A tryptophan on a helix marks the binding site of the target, a DUF3630 family protein from Pseudoalteromonas. A proline sits beside it, and the nearby strands and loops present acidic side chains, arginines and leucines. The binder is a 90-residue minibinder that faces this surface with three strands, some loop residues and a helix.

Target sequence: MKISFSWKRDVDSIYPVCSSITDNNDDKSILSSLLMDDGGLSYDDTIPWVEEGIKRINSVLTIECASFDWDRERWRAEFTIENAQIYSLLDDSYFQILTTQQLKNALVEWKVLLESTPNIENIIEVDL

Starting binder: GSKTVELKLDAKTGTAKYEDDGIKFRLRVELFESDGKLMADLKIEDENGKLLSGSLIKNAKIEKDDEEIVLTMDRAVFERLVSLAKERLQ

A model of the two together, with the target as the first chain:
């Protein structure tokens, strides 16, 4: 599965986006929804929480705890050493399963984009 | 009222009971460190621990001793999280 991280420009702002790369169109994935759910904070303000998410994943991968979670305002990820489930807080029948390593890779690269200088020509593609 | 709200949570569990409009919630704060500064994520749960809303708290003031965590935060942000939590119970 491939996901693309980039910057988009609106009239008065530039903001980070992610989307699944498909043959037909850019469909929003559940993973993309989780990553873009900033709860009304600026993207800079969310970086510490992304870092905490990575730390939580590492604590599960190193067997410091059996499971953990990482929540946004509308979306939640729950993970064990093997699998991560991402779902909507409004309707948990909207879920996606990844490996926990895939979720970690996505958060690490999302953080790289968020820390970069905003530029609509800057694109990061991640093969999960 | 005031621009901020003060939330008192049990130091061991990070939780407190909260009630608004006759609806009972559980508040849960999760503290973490970023660049040497203590940060807070606030979760609002139903009585059974189901997550209803949550957010990283910008500019949180955090005081902790052996008995309680006192989280001081923007009142408008707290009221928004409670409003979202009420919406999701319906």
């Amino acid at each position: 599965m491939k996901i693309s991280f980039s910057w988009k420009r609106d009239v008065d702002s530039i903001y980070p986006v992610c989307s699944s790369i498909t043959d037909n169109n850019d469909d929003k994935s559940i993973l993309s929804s989780l990553l873009m759910d900033d709860g009304g904070l600026s993207y800079d303000d969310t970086i510490p929480w992304v870092e905490e998410g990575i730390k939580r994943i590492n604590s599960v991968l190193t067997i410091e705890c059996a499971s953990f979670d990482w929540d946004r305002e509308r979306w939640r990820a729950e993970f064990t050493i093997e699998n991560a489930q991402i779902y909507s807080l409004l309707d948990d029948s909207y879920f996606q399963i990844l490996t926990t390593q895939q979720l970690k890779n996505a958060l690490v690269e999302w953080k790289v984009l968020l820390e970069s200088t905003p530029n609509i020509e800057n694109i990061i593609e991640v093969d999960l | 009222g005031s621009k901020t709200v003060e939330l008192k949570l049990d130091a061991k569990t990070g939780t407190a009971k909260y009630e608004d409009d006759g609806i009972k919630f559980r508040l849960r704060v999760e503290l973490f460190e970023s660049d040497g500064k203590l940060m807070a994520d606030l979760k609002i749960e139903d009585e059974n621990g189901k997550l209803l809303s949550g957010s990283l708290i910008k500019n949180a003031k955090i005081e902790k001793d052996d008995e309680e965590i006192v989280l001081t935060m923007d009142r408008a942000v707290f009221e928004r999280l409670v409003s979202l939590a009420k919406e999701r119970l319906q």

All structures and binding changes here are computed, and none has been checked by measurement. Each trial makes one replacement in the template, meaning the best binder so far.

Trial 1 changes leucine 56 to isoleucine, and predicted binding falls sharply. Leu56, on the binder's fifth strand, rests against target Leu41 and Trp49, whereas the variant cannot be placed reliably on the target. The two side chains are equally large and both hydrophobic, so shape probably matters here. The starting binder remains the template.

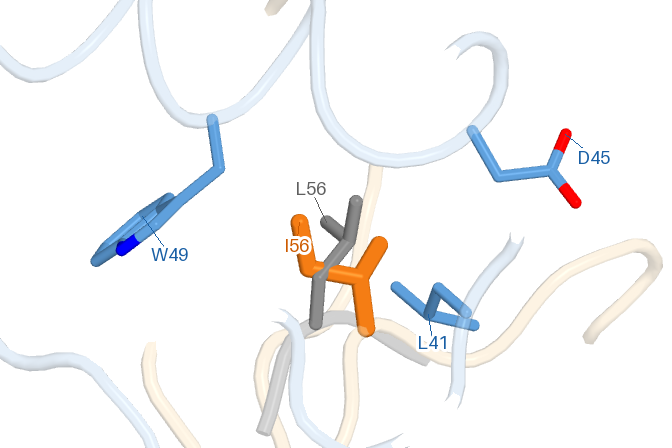
Leucine 56 to isoleucine near target Leu41, Asp45 and Trp49, with the old side chain gray, the new one orange and target residues blue. These views use one predicted model apiece and draw its polar contacts as dashes; the text follows the consensus of the predictions, so the two can differ.

In trial 2, following serine 2 to lysine, modelled binding is greatly reduced. Neither residue makes a lasting target contact from this loop position. The binder nevertheless shifts, and its Lys43 stops packing against target Asp71. The contacts do not explain the shift, and Ser2 stays.

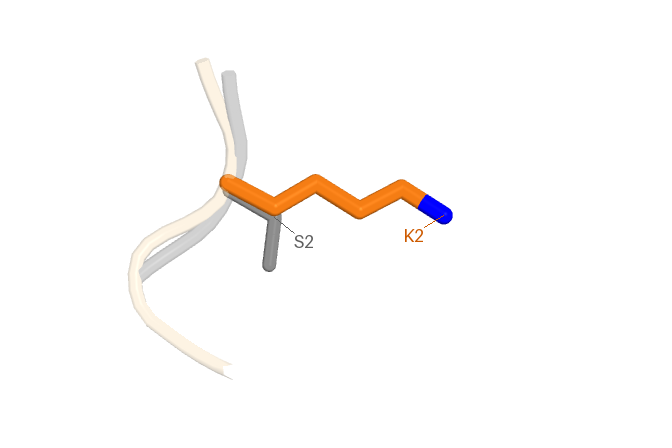
Serine 2 to lysine, with the old binder laid onto the new pose and no target residue close enough to draw.

In trial 3, the leucine 56 to asparagine variant is predicted to bind far less tightly than the template. No dependable bound arrangement emerges. A polar amide is presumably a poor partner for target Leu41 and Trp49, and together with isoleucine it suggests that both the shape and the hydrophobicity of leucine count.

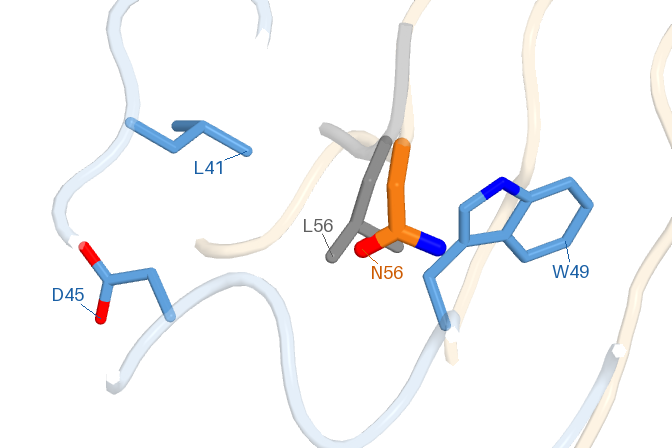
Leucine 56 to asparagine, laid onto the template's pose beside target Leu41, Asp45 and Trp49.

Once trial 4 changes methionine 39 to tyrosine, the computed interaction is strengthened. Both side chains reach from the fourth strand to target Pro48, but a flat aromatic face may cover the proline ring better than a flexible chain does. The gain comes although binder Asp35 approaches the like-charged target Glu51 and binder Lys43 loses its packing against target Asp71. Tyr39 enters the template.

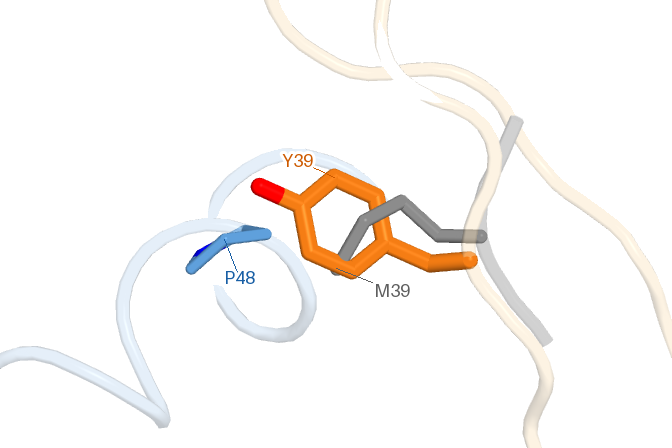
Methionine 39 to tyrosine beside target Pro48.

With lysine 43 to arginine in trial 5, the binder's predicted hold loosens greatly. Lys43, on the fourth strand, forms salt bridges with target Asp69 and Asp71 while lying near target Arg56. Arginine keeps the charge, yet the variant has no reliable placement. Its broader tip may fit poorly among these charged groups, and lysine is kept.

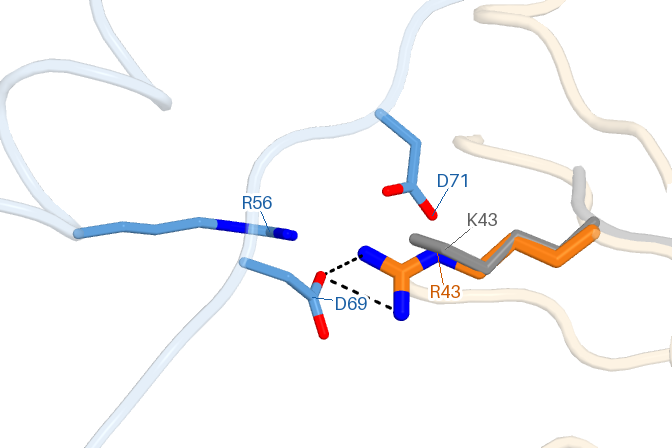
Lysine 43 to arginine among target Arg56, Asp69 and Asp71.

In trial 6, predicted affinity following glutamate 30 to aspartate turns out lower. Either acid on the third strand pairs with target Arg56 and sits near the like-charged target Asp69. The unchanged contacts leave the loss unexplained, though a shorter reach could make the salt bridge less favorable. Glu30 stays.

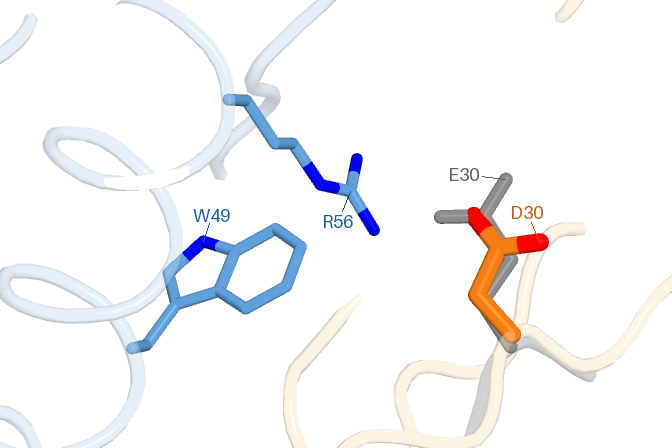
Glutamate 30 to aspartate near target Trp49 and Arg56.

Trial 7 changes lysine 86 to arginine, and predicted binding is about the same. Neither side chain steadily engages the target from this helix position, which probably explains the tolerance. Binder Leu56 loses contact with target Trp49 at no evident cost. The template keeps Lys86.

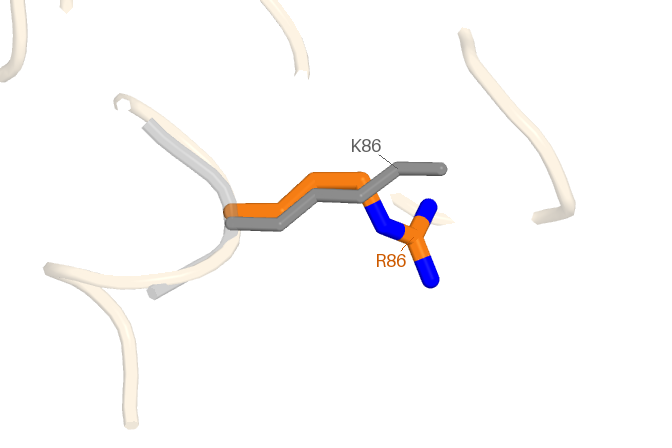
Lysine 86 to arginine, with no target residue close enough to draw.

In trial 8, following leucine 52 to phenylalanine, computed binding is much reduced. Leu52, on the fifth strand, only grazes target Leu89, yet the variant yields no trustworthy complex. So slight a contact cannot readily account for the loss; the larger ring might disturb the binder's own packing. Leu52 is retained.

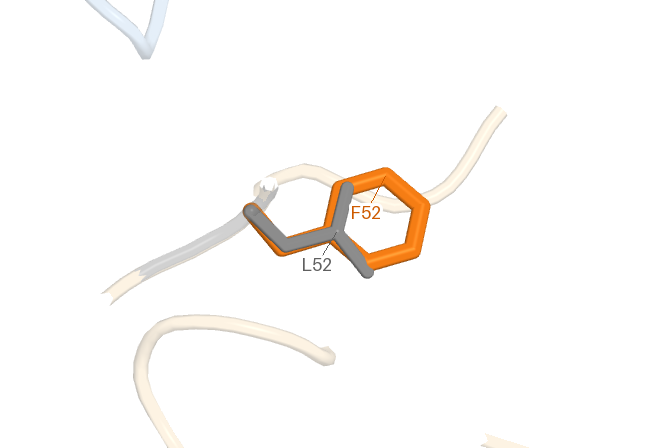
Leucine 52 to phenylalanine, laid onto the template's pose, with no target residue in drawing range.

In trial 9, the serine 53 to threonine variant is expected to bind more tightly than the template. Ser53, on the fifth strand, merely brushes target Glu73 and Leu89, while threonine hydrogen-bonds to the Glu73 backbone. Its branched side chain suits strands and may hold the hydroxyl in position. Binder Lys43 also regains its packing against target Asp71. Thr53 joins Tyr39 in the template.

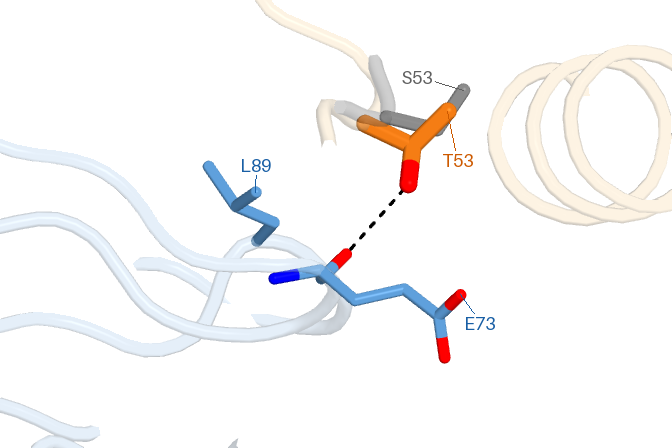
Serine 53 to threonine beside target Glu73 and Leu89.

Once trial 10 changes tyrosine 39 to glutamate, the modelled interaction is severely undermined. Glutamate hardly reaches target Pro48, where tyrosine rests. The binder shifts, and its Lys43 no longer lies against target Asp71. A charged carboxylate is probably a poor substitute for a ring over the nonpolar proline, and Tyr39 stays.

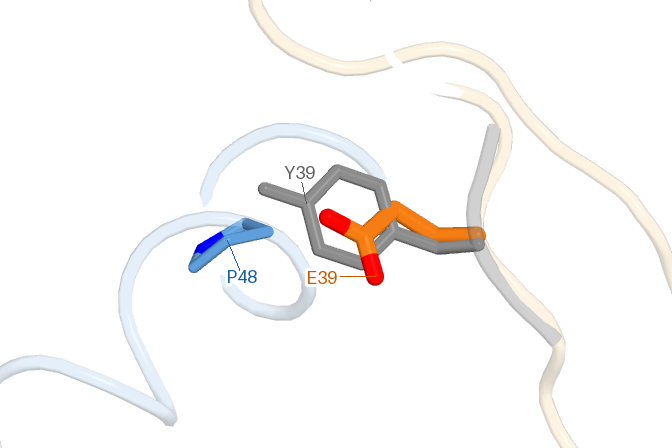
Tyrosine 39 to glutamate beside target Pro48.

With glycine 54 to isoleucine in trial 11, the predicted hold on the target loosens markedly. Gly54, on the fifth strand, makes a backbone-to-backbone hydrogen bond with target Glu73. Isoleucine trades that bond for packing against target Asp71, Arg72 and Glu73. Several like-charge pairs separate too, but the added bulk likely keeps the two backbones apart. Gly54 is kept.

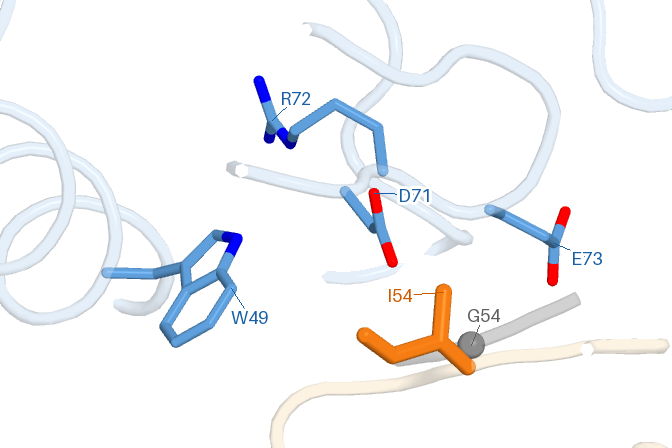
Glycine 54 to isoleucine near target Trp49, Asp71, Arg72 and Glu73.

In trial 12, computed affinity following arginine 88 to tryptophan turns out essentially unchanged. From the binder's helix, arginine lies against target Leu89 and Leu90, and tryptophan against target Arg74 and Leu90. One set of contacts seems about as useful as the other, and the template keeps Arg88.

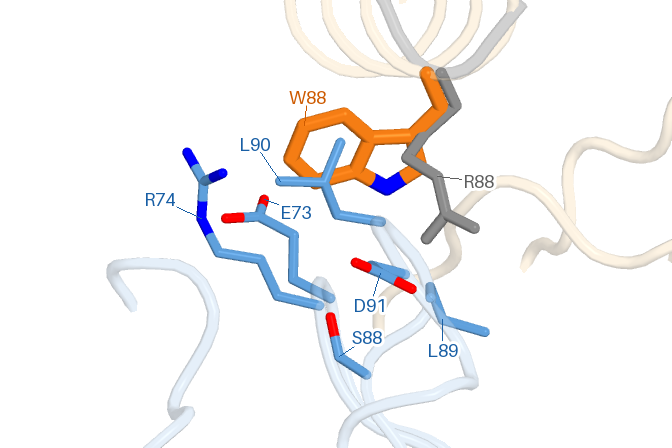
Arginine 88 to tryptophan near target Glu73, Arg74, Leu89 and Leu90.

Trial 13 changes lysine 43 to serine, and predicted binding drops steeply. A short, neutral side chain cannot supply the salt bridges to target Asp69 and Asp71, and no convincing bound position is found. Since arginine also fares badly, this spot appears to need both the charge and the slender reach of lysine, which stays.

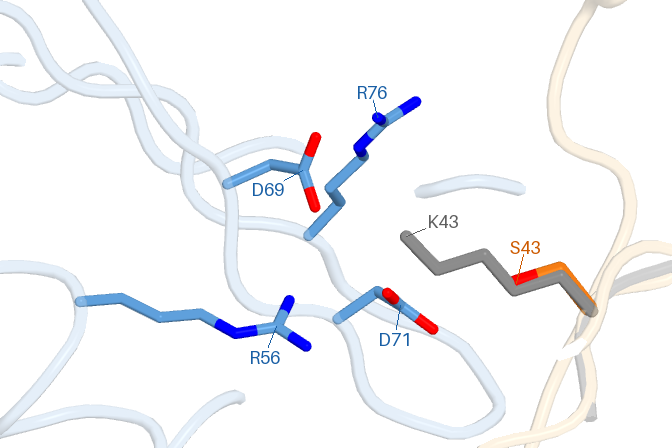
Lysine 43 to serine, laid onto the template's pose among target Arg56, Asp69, Asp71 and Arg76.

In trial 14, following aspartate 41 to phenylalanine, modelled binding is enhanced. Asp41, on the fourth strand, touches target Trp49 but places a negative charge near target Asp71. Phenylalanine packs against both, so the gain plausibly comes from exchanging a repelling charge for a neutral ring. Binder Glu30 also moves clear of target Asp71, while binder Leu56 loses contact with target Trp49. Phe41 enters the template.

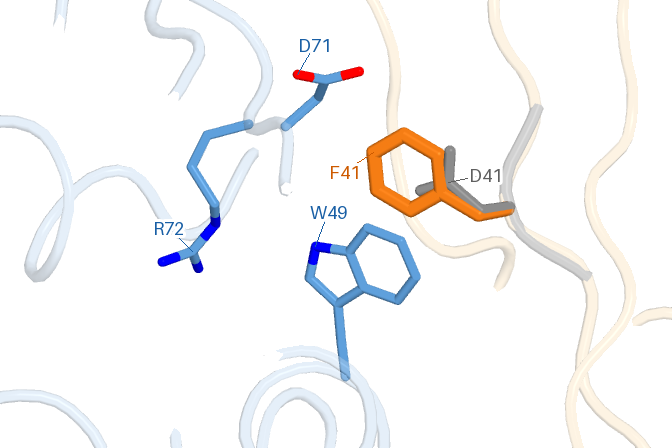
Aspartate 41 to phenylalanine near target Trp49, Asp71 and Arg72.

In trial 15, the threonine 53 to lysine variant is predicted to bind less tightly than the template. Lysine lies against target Glu73 without the hydrogen bond to its backbone, and brings positive charge near target Arg74. Binder Gly54 and Leu84 also lose their bond and packing, respectively, with target Glu73. The fit along this loop probably suffers as a whole, and Thr53 stays.

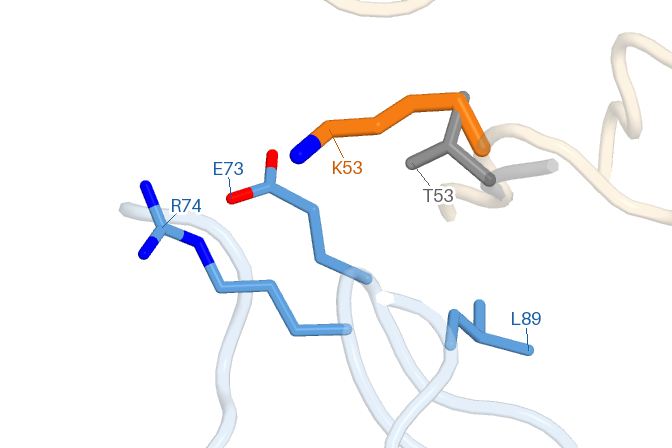
Threonine 53 to lysine near target Glu73, Arg74 and Leu89.

Once trial 16 changes phenylalanine 41 to histidine, the computed interaction is roughly preserved. Histidine still packs against target Trp49 and Asp71 and adds a hydrogen bond to the latter. Binder Gly54 gains a backbone bond to target Arg72, and binder Leu56 meets target Trp49 again. These additions bring no clear advantage, suggesting that either ring suffices. Phe41 remains.

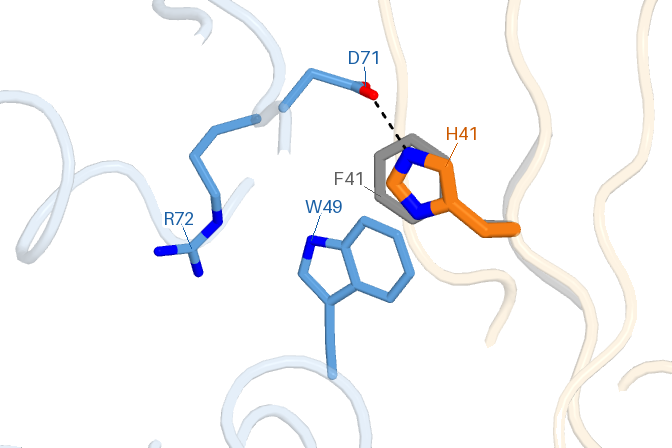
Phenylalanine 41 to histidine near target Trp49, Asp71 and Arg72.

With phenylalanine 32 to tyrosine in trial 17, the predicted hold is about unchanged. Both rings extend from the third strand onto target Pro48, Trp49 and Glu52, so the hydroxyl seems to add little. Binder Leu56 picks up target Asp45, Thr46 and Trp49 without evident benefit. The template keeps Phe32.

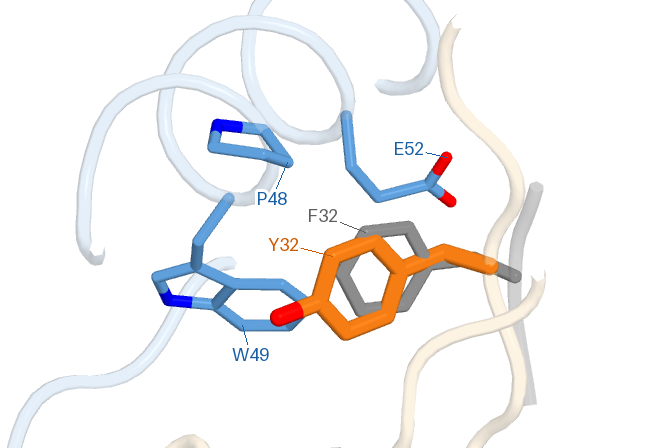
Phenylalanine 32 to tyrosine beside target Pro48, Trp49 and Glu52.

In trial 18, expected affinity following tyrosine 39 to phenylalanine turns out much the same. Both rest on target Pro48. Set beside the poorer predictions for methionine and glutamate, this points to the aromatic ring as the useful feature, with the hydroxyl dispensable. Tyr39 stays.

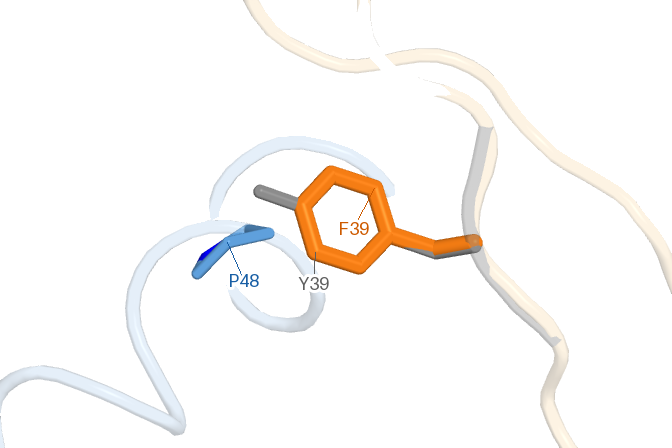
Tyrosine 39 to phenylalanine beside target Pro48.

The best design of the series combines methionine 39 to tyrosine, aspartate 41 to phenylalanine and serine 53 to threonine. It is predicted to bind far better than the start, with a confidently modelled interface.

Final binder: GSKTVELKLDAKTGTAKYEDDGIKFRLRVELFESDGKLYAFLKIEDENGKLLTGSLIKNAKIEKDDEEIVLTMDRAVFERLVSLAKERLQ

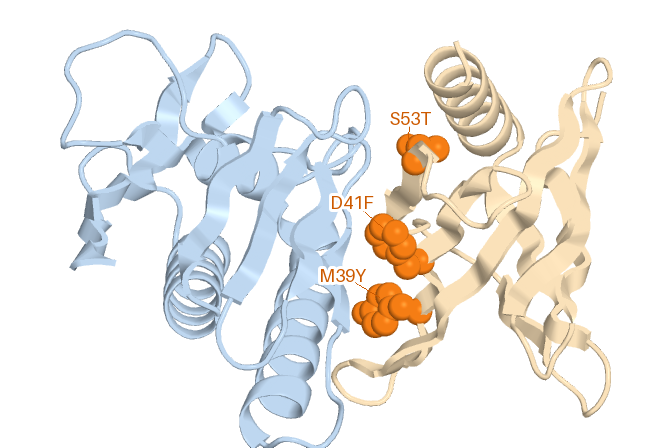
The whole final complex, with the target pale blue, the binder pale orange and the side chains that differ from the start as orange spheres.

Against this target, the predictions favor a cluster of rings over its Pro48 and Trp49: tyrosine or phenylalanine at binder positions 32 and 39, and phenylalanine or histidine at 41. Nearby, they favor leucine at binder position 56 against target Leu41.

For the charged patch, they favor binder Lys43 between target Asp69 and Asp71, and binder Glu30 paired with target Arg56. Along the target's Glu73 loop, they favor hydrogen bonds to the backbone, supplied by binder Thr53 and Gly54. Binder helix positions 86 and 88 tolerate the replacements tried.

In the binder, the predictions disfavor acids at 39 and 41, lysine at 53 and bulk at 54, along with lysine at 2 and phenylalanine at 52 for reasons the contacts leave open. Even conservative replacements at 30, 43 and 56 lower predicted binding, so length and shape appear to matter there alongside charge and hydrophobicity.